# Refining an antibody against a bacterial SpoVG family protein

The target is a bacterial SpoVG family protein, or possibly one domain of it: MNIEITSFTPYQKNTTLQGFLAVRLTEPGLEIRDIALHQKDGNRWLQLPAKPYKKASGGKGWSYILNFYEKERFQQFQSVTLEALDAFQRKDKGNKNDTKVQPNLF

The starting binder is an antibody Fv: VH: QVQLQQSGAELVRAGSSVKMSCKASGYTFTKYSMNWVKQRPGQGLEWIGYIYPGSGSTSYNEKFKGKTTLTVDRSSSTAYMQLRSLTSEDAAVYFCAREAKSKVKYNVIWFDSWGQGTTLTVSS VL: DIQMTQTTSSLSASLGDRVTISCRASQDIQWNLNWYQQKPDGTVKLLIYYTDDLHSGVPSRFSGSGSGTDYSLTISNLEHEDIATYFCQQTLQEPLTFGGGTKLEIK

This is the structural model for those sequences.
């Protein structure tokens, strides 16, 4: 499973949620956005995109837009994606340490 | 052999507070979150919250915020739960339970060891 | 909050039977479903975690299945020590929540 991180948008909240990422599954040419990154006590996991809906009874529910239907496939997706996220974040920090002249601020 | 030994039964007046303990042995206390669970007579189980002894980080079920305080003593490997402003609704058996997590699977947690329970009775 | 429902509160069966205990979540819990056994003396033990992973030391006559909102615990070849109340638990999100329990009795 080949996964490429296209973005990570940090989110500051007093919860486990750390931000949202977007990925490309390169073989099918598919991009998935709004994957939630969670972290608690040094452990990380992903939550697939879901939308809220109002139940006829007046309560609130969630409907996952995408699901894996095999739990091992979902765990493999998380493993590959989090590894790619770590590499994405290391490359960003490496670029920050470059002494290159900044481009115009516009 | 992981063991969680809870303090003995409590009989406490309404309006006062109680603090019960859960002494852990057979594992590294600071590496596993300790969860607390309430069971009222003839009813199911309610999750109260957890404390991670390594950092003191806590999370509470909103229903129990303001009612409960979770603490640890790392030197004695003991977790504590304090309940305040007791009412008849607080009369229950309270369990501590050690949280295990998968090293290879993400967001997979379970309670792999449970204390024997502490019975709390609240008198008027 | 995710509500967990065990519609059968009490179940009676004979030694050697196969029994199935059902658990339904109010939303997809993505296999984050555990099973616990509470003996008549009140002691609680883990049986199964993550839908179908058997906890160490639990007899293989216990098994789990399910996905999405619908999960089951199966006990094959029922033995006397299986007299207990069985609880499911979701751990997808806080607050962690339990089913109401299913009490198993031997005829």
């Amino acid at each position: 499973m080949n996964i490429e991180i296209t973005s990570f948008t940090p989110y500051q909240k007093n919860t486990t949620l750390q931000g949202f990422l977007a990925v490309r599954l390169t073989e099918p040419g598919l991009e998935i956005r709004d994957i939630a990154l969670h972290q608690k006590d040094g452990n990380r996991w992903l939550q697939l995109p879901a939308k809220p809906y109002k139940k006829a009874s007046g309560g609130k529910g969630w409907s996952y837009i995408l699901n894996f239907y095999e739990k091992e496939r979902f765990q493999q997706f998380q493993s590959v994606t989090l590894e790619a996220l770590d590499a994405f974040q290391r490359k960003d920090k490496g670029n920050k340490n470059d002494t290159k002249v900044q481009p115009n601020l516009f | 052999q992981v063991q969680l030994q809870q303090s003995g039964a409590e009989l406490v007046r309404a309006g006062s507070s109680v603090k019960m303990s859960c002494k852990a042995s057979g594992y590294t206390f600071t590496k596993y979150s300790m969860n607390w669970v309430k069971q009222r007579p003839g009813q199911g189980l309610e999750w109260i919250g957890y404390i991670y002894p390594g950092s003191g980080s806590t999370s509470y079920n909103e229903k129990f915020k303001g009612k409960t305080t979770l603490t640890v003593d790392r030197s004695s490997s003991t977790a504590y739960m304090q309940l305040r402003s007791l009412t008849s609704e607080d009369a229950a058996v309270y369990f501590c339970a050690r949280e295990a997590k998968s090293k290879v699977k993400y967001n997979v947690i379970w309670f792999d060891s449970w204390g024997q329970g502490t019975t709390l009775t609240v008198s008027s | 909050d995710i509500q967990m429902t065990q519609t059968t509160s009490s179940l009676s069966a004979s030694l050697g039977d196969r029994v199935t205990i059902s658990c339904r979540a109010s939303q997809d819990i993505q296999w984050n479903l555990n099973w616990y056994q509470q003996k008549p003396d009140g002691t609680v033990k883990l049986l199964i975690y993550y839908t179908d992973d058997l906890h160490s030391g639990v007899p293989s006559r216990f098994s789990g299945s399910g996905s999405g909102t619908d999960y089951s615990l199966t006990i094959s070849n029922l033995e006397h020590e299986d007299i207990a109340t069985y609880f499911c638990q979701q751990t997808l999100q806080e607050p962690l929540t339990f089913g109401g329990g299913t009490k198993l009795e031997i005829k």

HC and LC mark the binder's heavy and light chains, each numbered sequentially rather than by an antibody scheme. Residues without a chain label belong to the target. Every structure and binding effect described here is computed, not measured.

The site includes a helical stretch from Lys71 to Leu82, strand residues such as Lys40, Asn43, Trp45 and Tyr64, and loop residues such as Asp41 and Asn67. The HC's third binding loop, CDR-H3, meets Trp45 and the helix, while the LC covers the region from Tyr64 to Gln75. Each step is compared with the parent sequence, meaning the best design so far.

## 1. LC position 50

Q: What does LC Y50W do?

A: Computed binding goes down. LC Tyr50, in CDR-L2, lies against Lys71 and Gln75 and hydrogen-bonds with both. The tryptophan variant cannot be placed reliably, but its larger ring and missing hydroxyl may suit this polar spot poorly. The parent sequence stays.

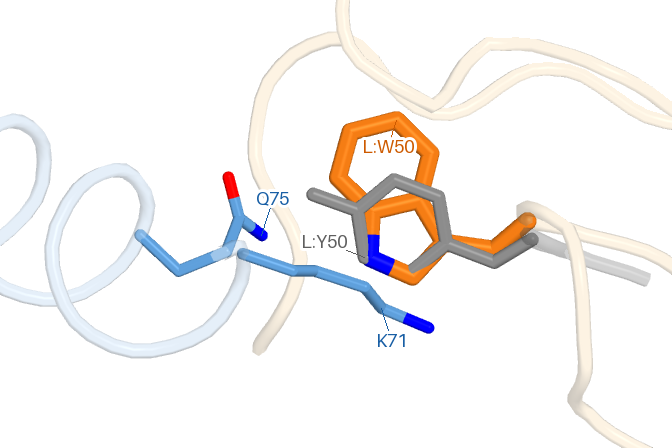
LC Y50W beside Lys71 and Gln75, with the old side chain in gray, the new one in orange and target residues in blue. Dashes in these pictures mark polar contacts in a single prediction; the discussion ignores those that don't recur across predictions.

## 2. HC 57 and 106, LC 30 and 50

Q: How do HC S57K, HC Y106W, LC Q30E and LC Y50F fare together?

A: Predicted affinity is much lower, and the set is dropped. HC Ser57 only grazes Asp41, but HC Tyr106 rests against Trp45 and the helix, LC Gln30 hydrogen-bonds to Asn67, and LC Tyr50 holds Lys71 and Gln75. With several contacts altered and no dependable model of the result, no single replacement can be blamed.

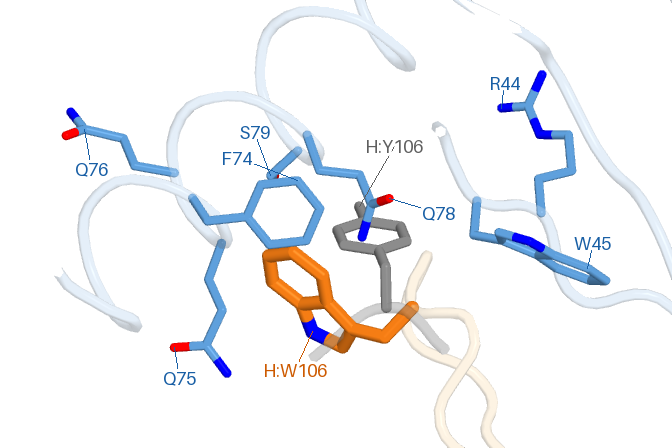
HC Y106W with nearby target residues including Trp45, Gln75, Gln78 and Ser79.

## 3. LC position 53

Q: What follows from LC D53R?

A: The replacement is predicted to destabilize the complex greatly and is not kept. LC Asp53, in CDR-L2, forms a salt bridge with Lys71. Arginine would bring a long, positive side chain toward that lysine. Either bulk or charge could be responsible, since the variant's binding mode is uncertain.

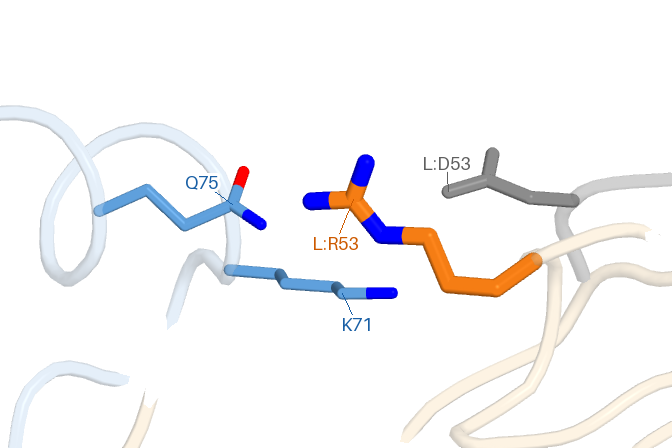
LC D53R near Lys71 and Gln75.

## 4. LC position 53, revisited

Q: And LC D53Y?

A: Computed binding falls sharply, so aspartate stays. Tyrosine also gives up the salt bridge to Lys71, and no trustworthy arrangement emerges. Because it is neutral, repulsion cannot explain both results. Large side chains may simply fit badly here.

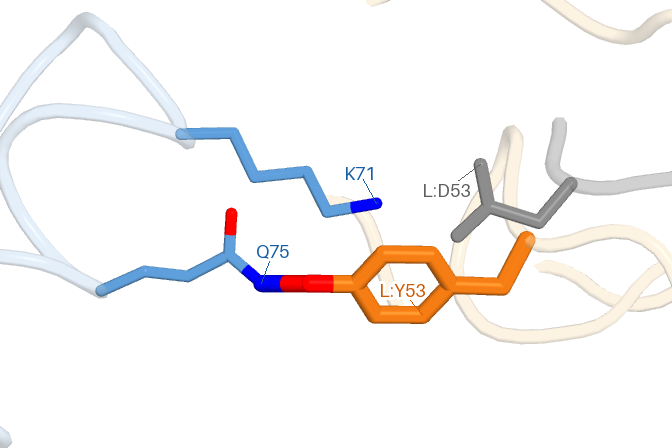
LC D53Y near Lys71 and Gln75.

## 5. HC 104 and 105

Q: What happens with HC V104T and HC K105Y?

A: Predicted binding is improved, and this becomes the parent sequence. In CDR-H3, HC Lys105 touches Gln75 but sits near the like-charged Lys71. Tyrosine keeps the Gln75 contact without that repulsion, a plausible source of the gain, although the replacements are not tested separately. HC Thr104 loses the valine's faint contact with Gln75. Elsewhere, contacts with Tyr53 and Ser57 appear, and the salt bridge from LC Glu94 to Lys40 disappears.

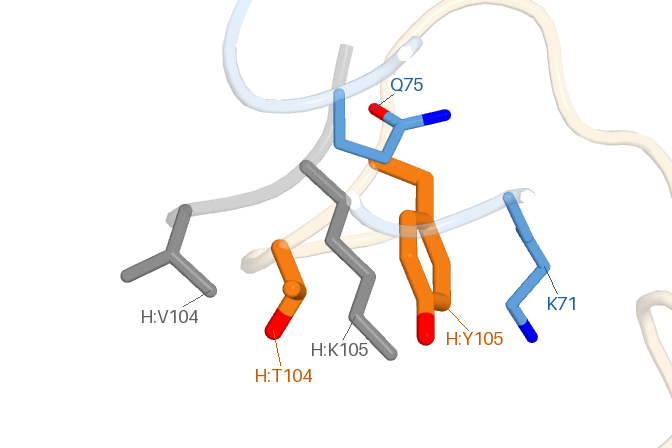
HC K105Y and HC V104T with Lys71 and Gln75.

## 6. HC position 101

Q: What is the effect of HC K101R?

A: Computed binding goes up, and arginine is carried forward. In the parent sequence, HC Lys101 of CDR-H3 has no lasting partner, whereas arginine reaches Asn43. The charge is the same, so its reach and flat guanidinium group may be what helps. The binder also shifts, exchanging the new Tyr53 and Ser57 contacts for backbone hydrogen bonds from LC Ser26 to Tyr53 and from LC Asp1 to Lys55.

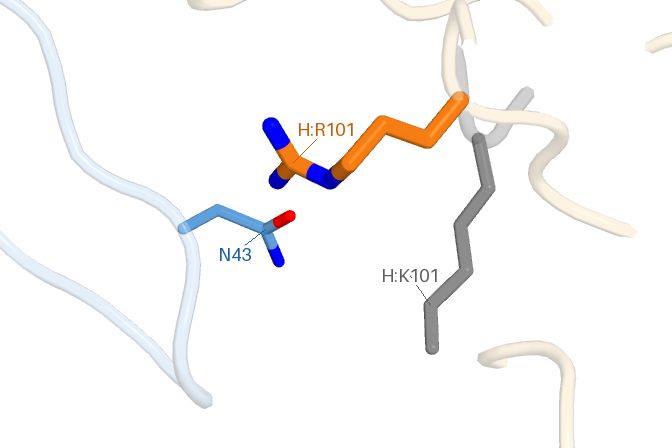
HC K101R next to Asn43.

## 7. HC 106 and LC 30

Q: How does the pairing of HC Y106L and LC Q30Y perform?

A: Predicted binding is greatly reduced, and neither is retained. HC Tyr106 spans Trp45, Gln75, Gln78, Ser79 and Leu82. Leucine keeps only the Gln78 contact and the backbone hydrogen bond to Gln75. In CDR-L1, LC Tyr30 reaches Phe74 and the Leu48 backbone but gives up glutamine's hydrogen bond to Asn67, and LC Asp28 loses its bond to Asn67 too. Either set of losses could matter.

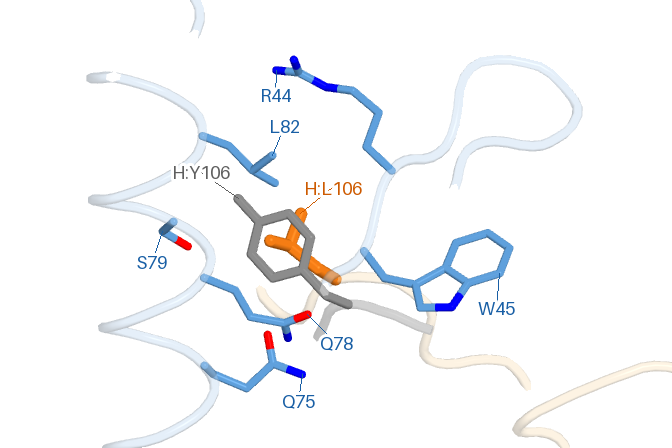
HC Y106L among target residues including Trp45, Gln75, Gln78, Ser79 and Leu82.

## 8. HC position 106

Q: What does HC Y106W do on its own?

A: Computed binding drops steeply, so tyrosine remains. Tryptophan still meets Gln78, Ser79 and Leu82 and keeps the backbone bond to Gln75, but it touches Arg44 instead of Trp45. LC Gln30 also loses its bond to Asn67. Both leucine and tryptophan give up Trp45, suggesting that tyrosine has the shape to bridge strand and helix.

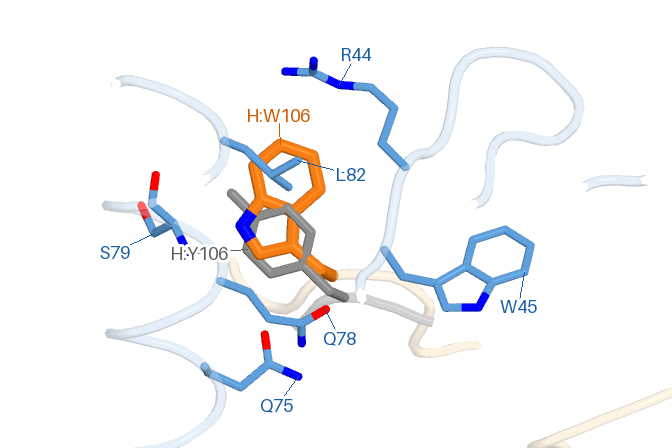
HC Y106W with Arg44, Trp45 and helix residues including Gln78 and Leu82.

## 9. HC 106 and 107, LC 28 and 52

Q: What comes of combining HC Y106W, HC N107L, LC D28I and LC D52V?

A: The combination is predicted to destabilize the complex severely and is discarded. HC Asn107 normally touches Trp45, LC Asp28 hydrogen-bonds to Asn67, and LC Asp52 forms a salt bridge with Lys71. Hydrophobic side chains cannot supply those polar bonds. The variant's structure is unreliable, however, and HC Y106W alone is already costly, so the others cannot be judged.

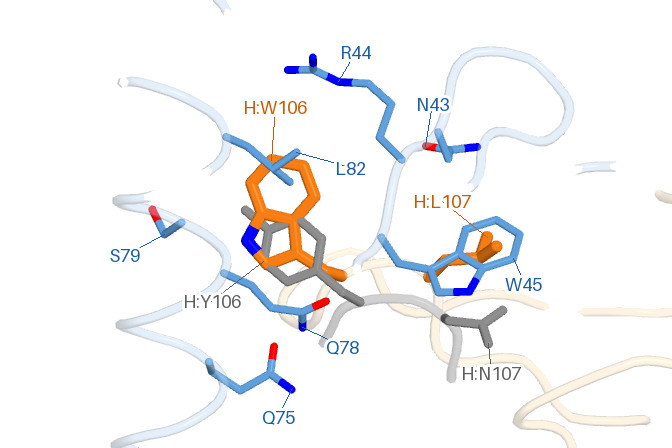
HC Y106W and HC N107L near target residues including Asn43, Trp45 and Gln78.

## 10. HC 101, LC 28, 53 and 92

Q: What about HC R101K with LC D28G, LC D53S and LC L92F?

A: Predicted affinity is far lower, and the parent sequence stands. HC Lys101 lets go of Asn43, reversing step 6. LC Gly28 loses Tyr64 and Asn67, as does the unchanged LC Gln30, and LC Ser53 merely brushes Lys71. LC Phe92 lies against Tyr64 more fully than leucine does, apparently without making up for the rest.

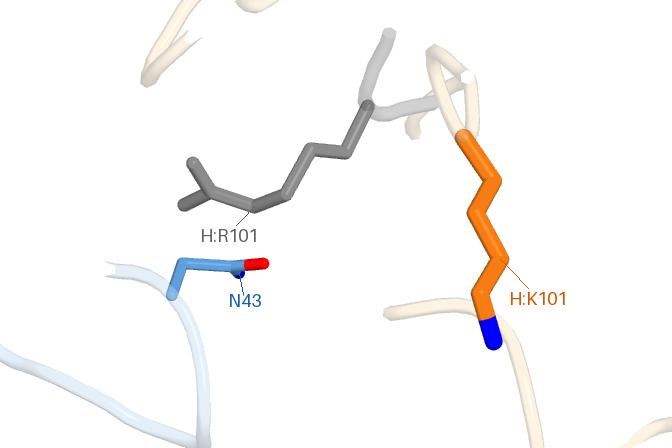
HC R101K beside Asn43.

## 11. HC position 105

Q: How does HC Y105N turn out?

A: Computed binding goes down a long way, and tyrosine stays. HC Tyr105 rests against Gln75, while the asparagine variant has no well-defined placement. Asparagine also lacks lysine's charge, so neutrality is evidently not enough. The position probably needs a side chain large enough to lie along the helix.

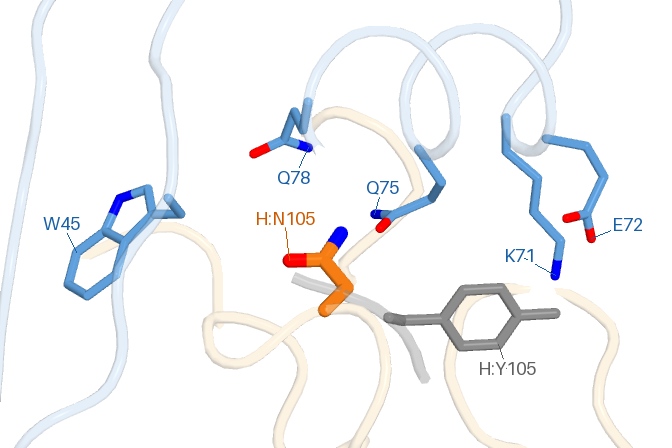
HC Y105N laid onto the earlier design's pose, with target residues including Lys71, Glu72 and Gln75.

## 12. HC 52 and 57, LC 53 and 96

Q: What results from HC Y52N, HC S57L, LC D53S and LC L96W?

A: The set is predicted to stabilize the complex and enters the parent sequence. In CDR-H2, two positions without persistent contacts now engage Asp41: HC Asn52 donates a hydrogen bond and HC Leu57 lies alongside. HC Ser59 takes over from HC Tyr50 in bonding to Lys40, and HC Tyr105 gains Glu72. LC Trp96, like the leucine before it, makes no consistent target contact.

LC Ser53 gives up the salt bridge to Lys71, so that bridge is dispensable in this setting, where LC Asp52 still provides one. The grip on Asp41 may explain the gain, but no replacement is isolated.

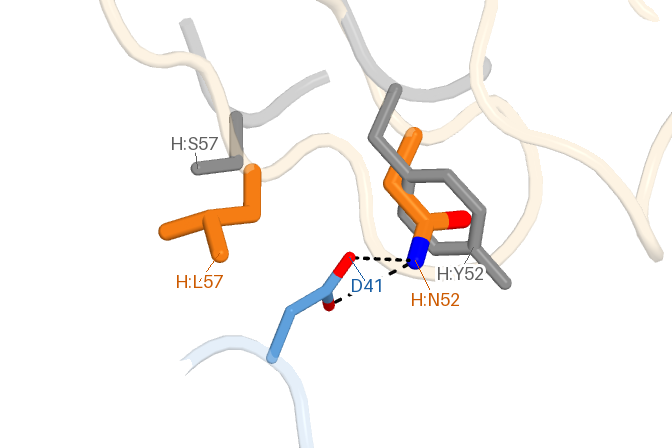
HC Y52N and HC S57L around Asp41.

## 13. LC position 31

Q: What is the outcome of LC W31D?

A: Predicted binding is heavily reduced, and the replacement is rejected. LC Trp31, in CDR-L1, spreads across Tyr69, Glu70, Lys71 and Phe74. The aspartate variant yields no credible binding geometry. A small acid presumably cannot cover that surface and may also be repelled by Glu70.

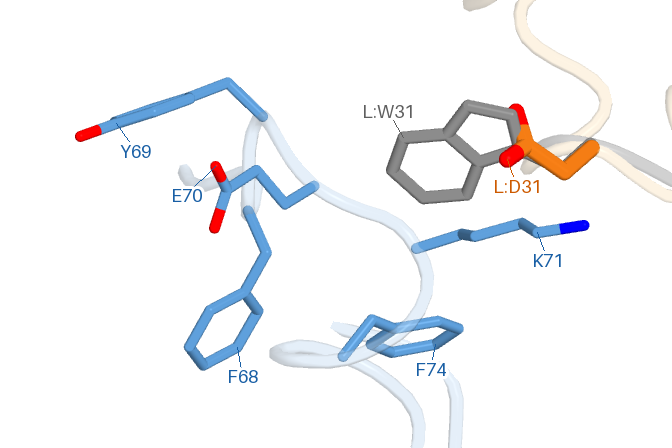
LC W31D laid onto the earlier design's pose, with Phe68, Tyr69, Glu70, Lys71 and Phe74.

## 14. HC 57 and LC 52

Q: How do HC L57G and LC D52P affect the complex?

A: Computed binding goes down markedly, so both are left behind. HC Gly57 loses Asp41, and LC Pro52 removes the remaining salt bridge to Lys71. LC Gln30 and LC Trp31 also slip off Phe74. HC Glu99 gains a salt bridge with Lys40, but the positive HC Arg101 approaches that lysine too. Leaving Lys71 without an acidic partner is one likely cost, though glycine may contribute.

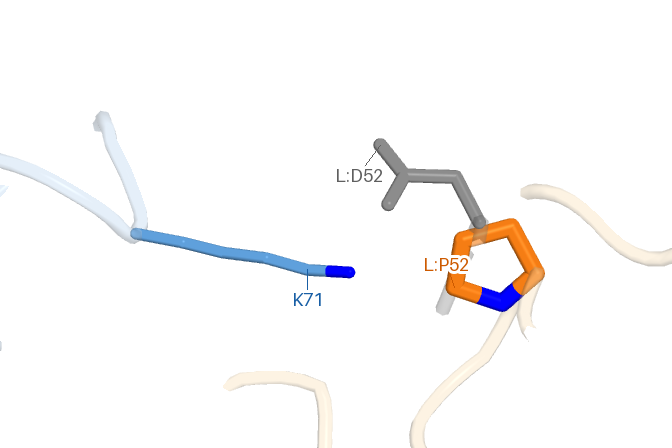
LC D52P next to Lys71.

## 15. HC 55, 101 and 105, LC 28

Q: What do HC S55F, HC R101N, HC Y105F and LC D28Q do together?

A: Predicted affinity is lower, and the parent sequence is kept. HC Phe105 still touches Gln75 but, lacking the hydroxyl, no longer bonds to Glu72. LC Gln28 leaves Tyr64 and Asn67, and HC Phe55 only skims Asn14. HC Asn101 does gain hydrogen bonds to Asn43 and the Asp41 backbone. The binder shifts and loses bonds to Tyr53 and Lys55, so the losses seem to outweigh the gains.

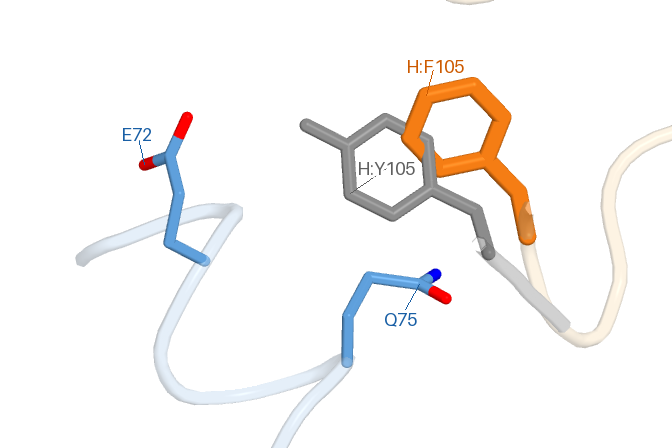
HC Y105F with Glu72 and Gln75.

## 16. HC position 55

Q: What does HC S55A do?

A: Computed binding decreases greatly, and serine stays. HC Ser55, in CDR-H2, has only a marginal contact with Asp41, and alanine has no stable one. That difference does not explain so large an effect. Other contacts rearrange, including the loss of HC Ser59 with Lys40 and HC Tyr105 with Glu72, so the serine may help shape its loop.

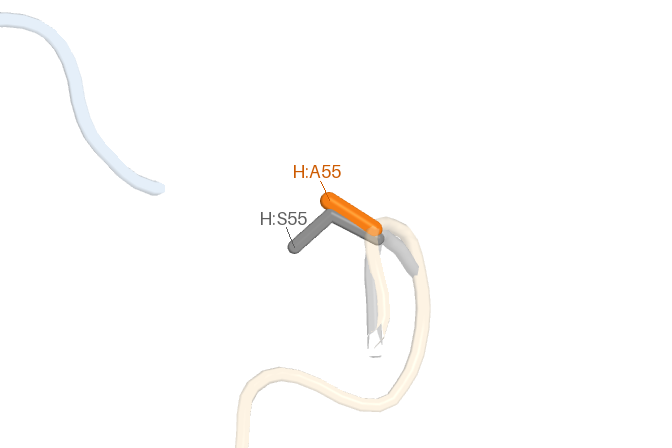
HC S55A, with the old binder laid onto the new pose and no target residue close enough to be drawn.

## The resulting design

The best design comes from step 12: VH: QVQLQQSGAELVRAGSSVKMSCKASGYTFTKYSMNWVKQRPGQGLEWIGYINPGSGLTSYNEKFKGKTTLTVDRSSSTAYMQLRSLTSEDAAVYFCAREARSKTYYNVIWFDSWGQGTTLTVSS VL: DIQMTQTTSSLSASLGDRVTISCRASQDIQWNLNWYQQKPDGTVKLLIYYTDSLHSGVPSRFSGSGSGTDYSLTISNLEHEDIATYFCQQTLQEPWTFGGGTKLEIK

It carries HC Y52N, S57L, K101R, V104T and K105Y, plus LC D53S and L96W. Its predicted binding is far better than the starting design's, although confidence in the modelled interface is only moderate.

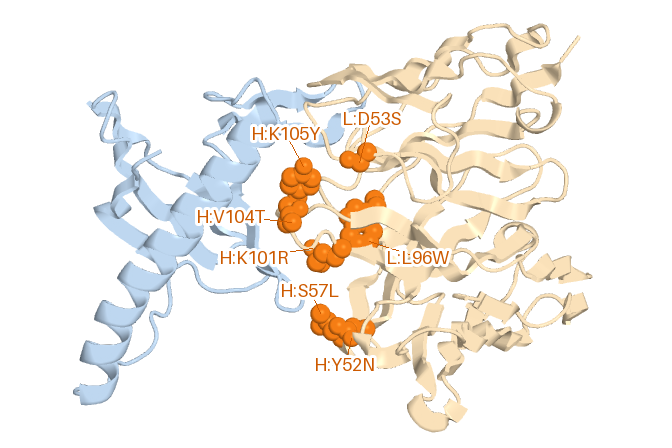
The whole final complex, with the target in pale blue, the binder in pale orange and side chains that differ from the start as orange spheres.

## What this target wants from a binder

The predictions favor aromatic side chains along the helix: HC Tyr106 between Trp45 and Leu82, HC Tyr105 against Glu72 and Gln75, LC Tyr50 at Lys71 and Gln75, and LC Trp31 across Tyr69 to Phe74. They also favor arginine over lysine at HC 101, beside Asn43.

With less certainty, because these positions change only in groups, they favor an acid at LC 52 for Lys71, and LC Asp28 and LC Gln30 as hydrogen-bonding partners for Asn67. The same caution applies to HC Asn52 and HC Leu57 around Asp41.

The predictions argue against positive charge near Lys71, bulky residues at LC 53, tryptophan at HC 106 or LC 50, and small side chains at HC 105 or LC 31. They also favor leaving HC Ser55 in place, even though it hardly meets the target.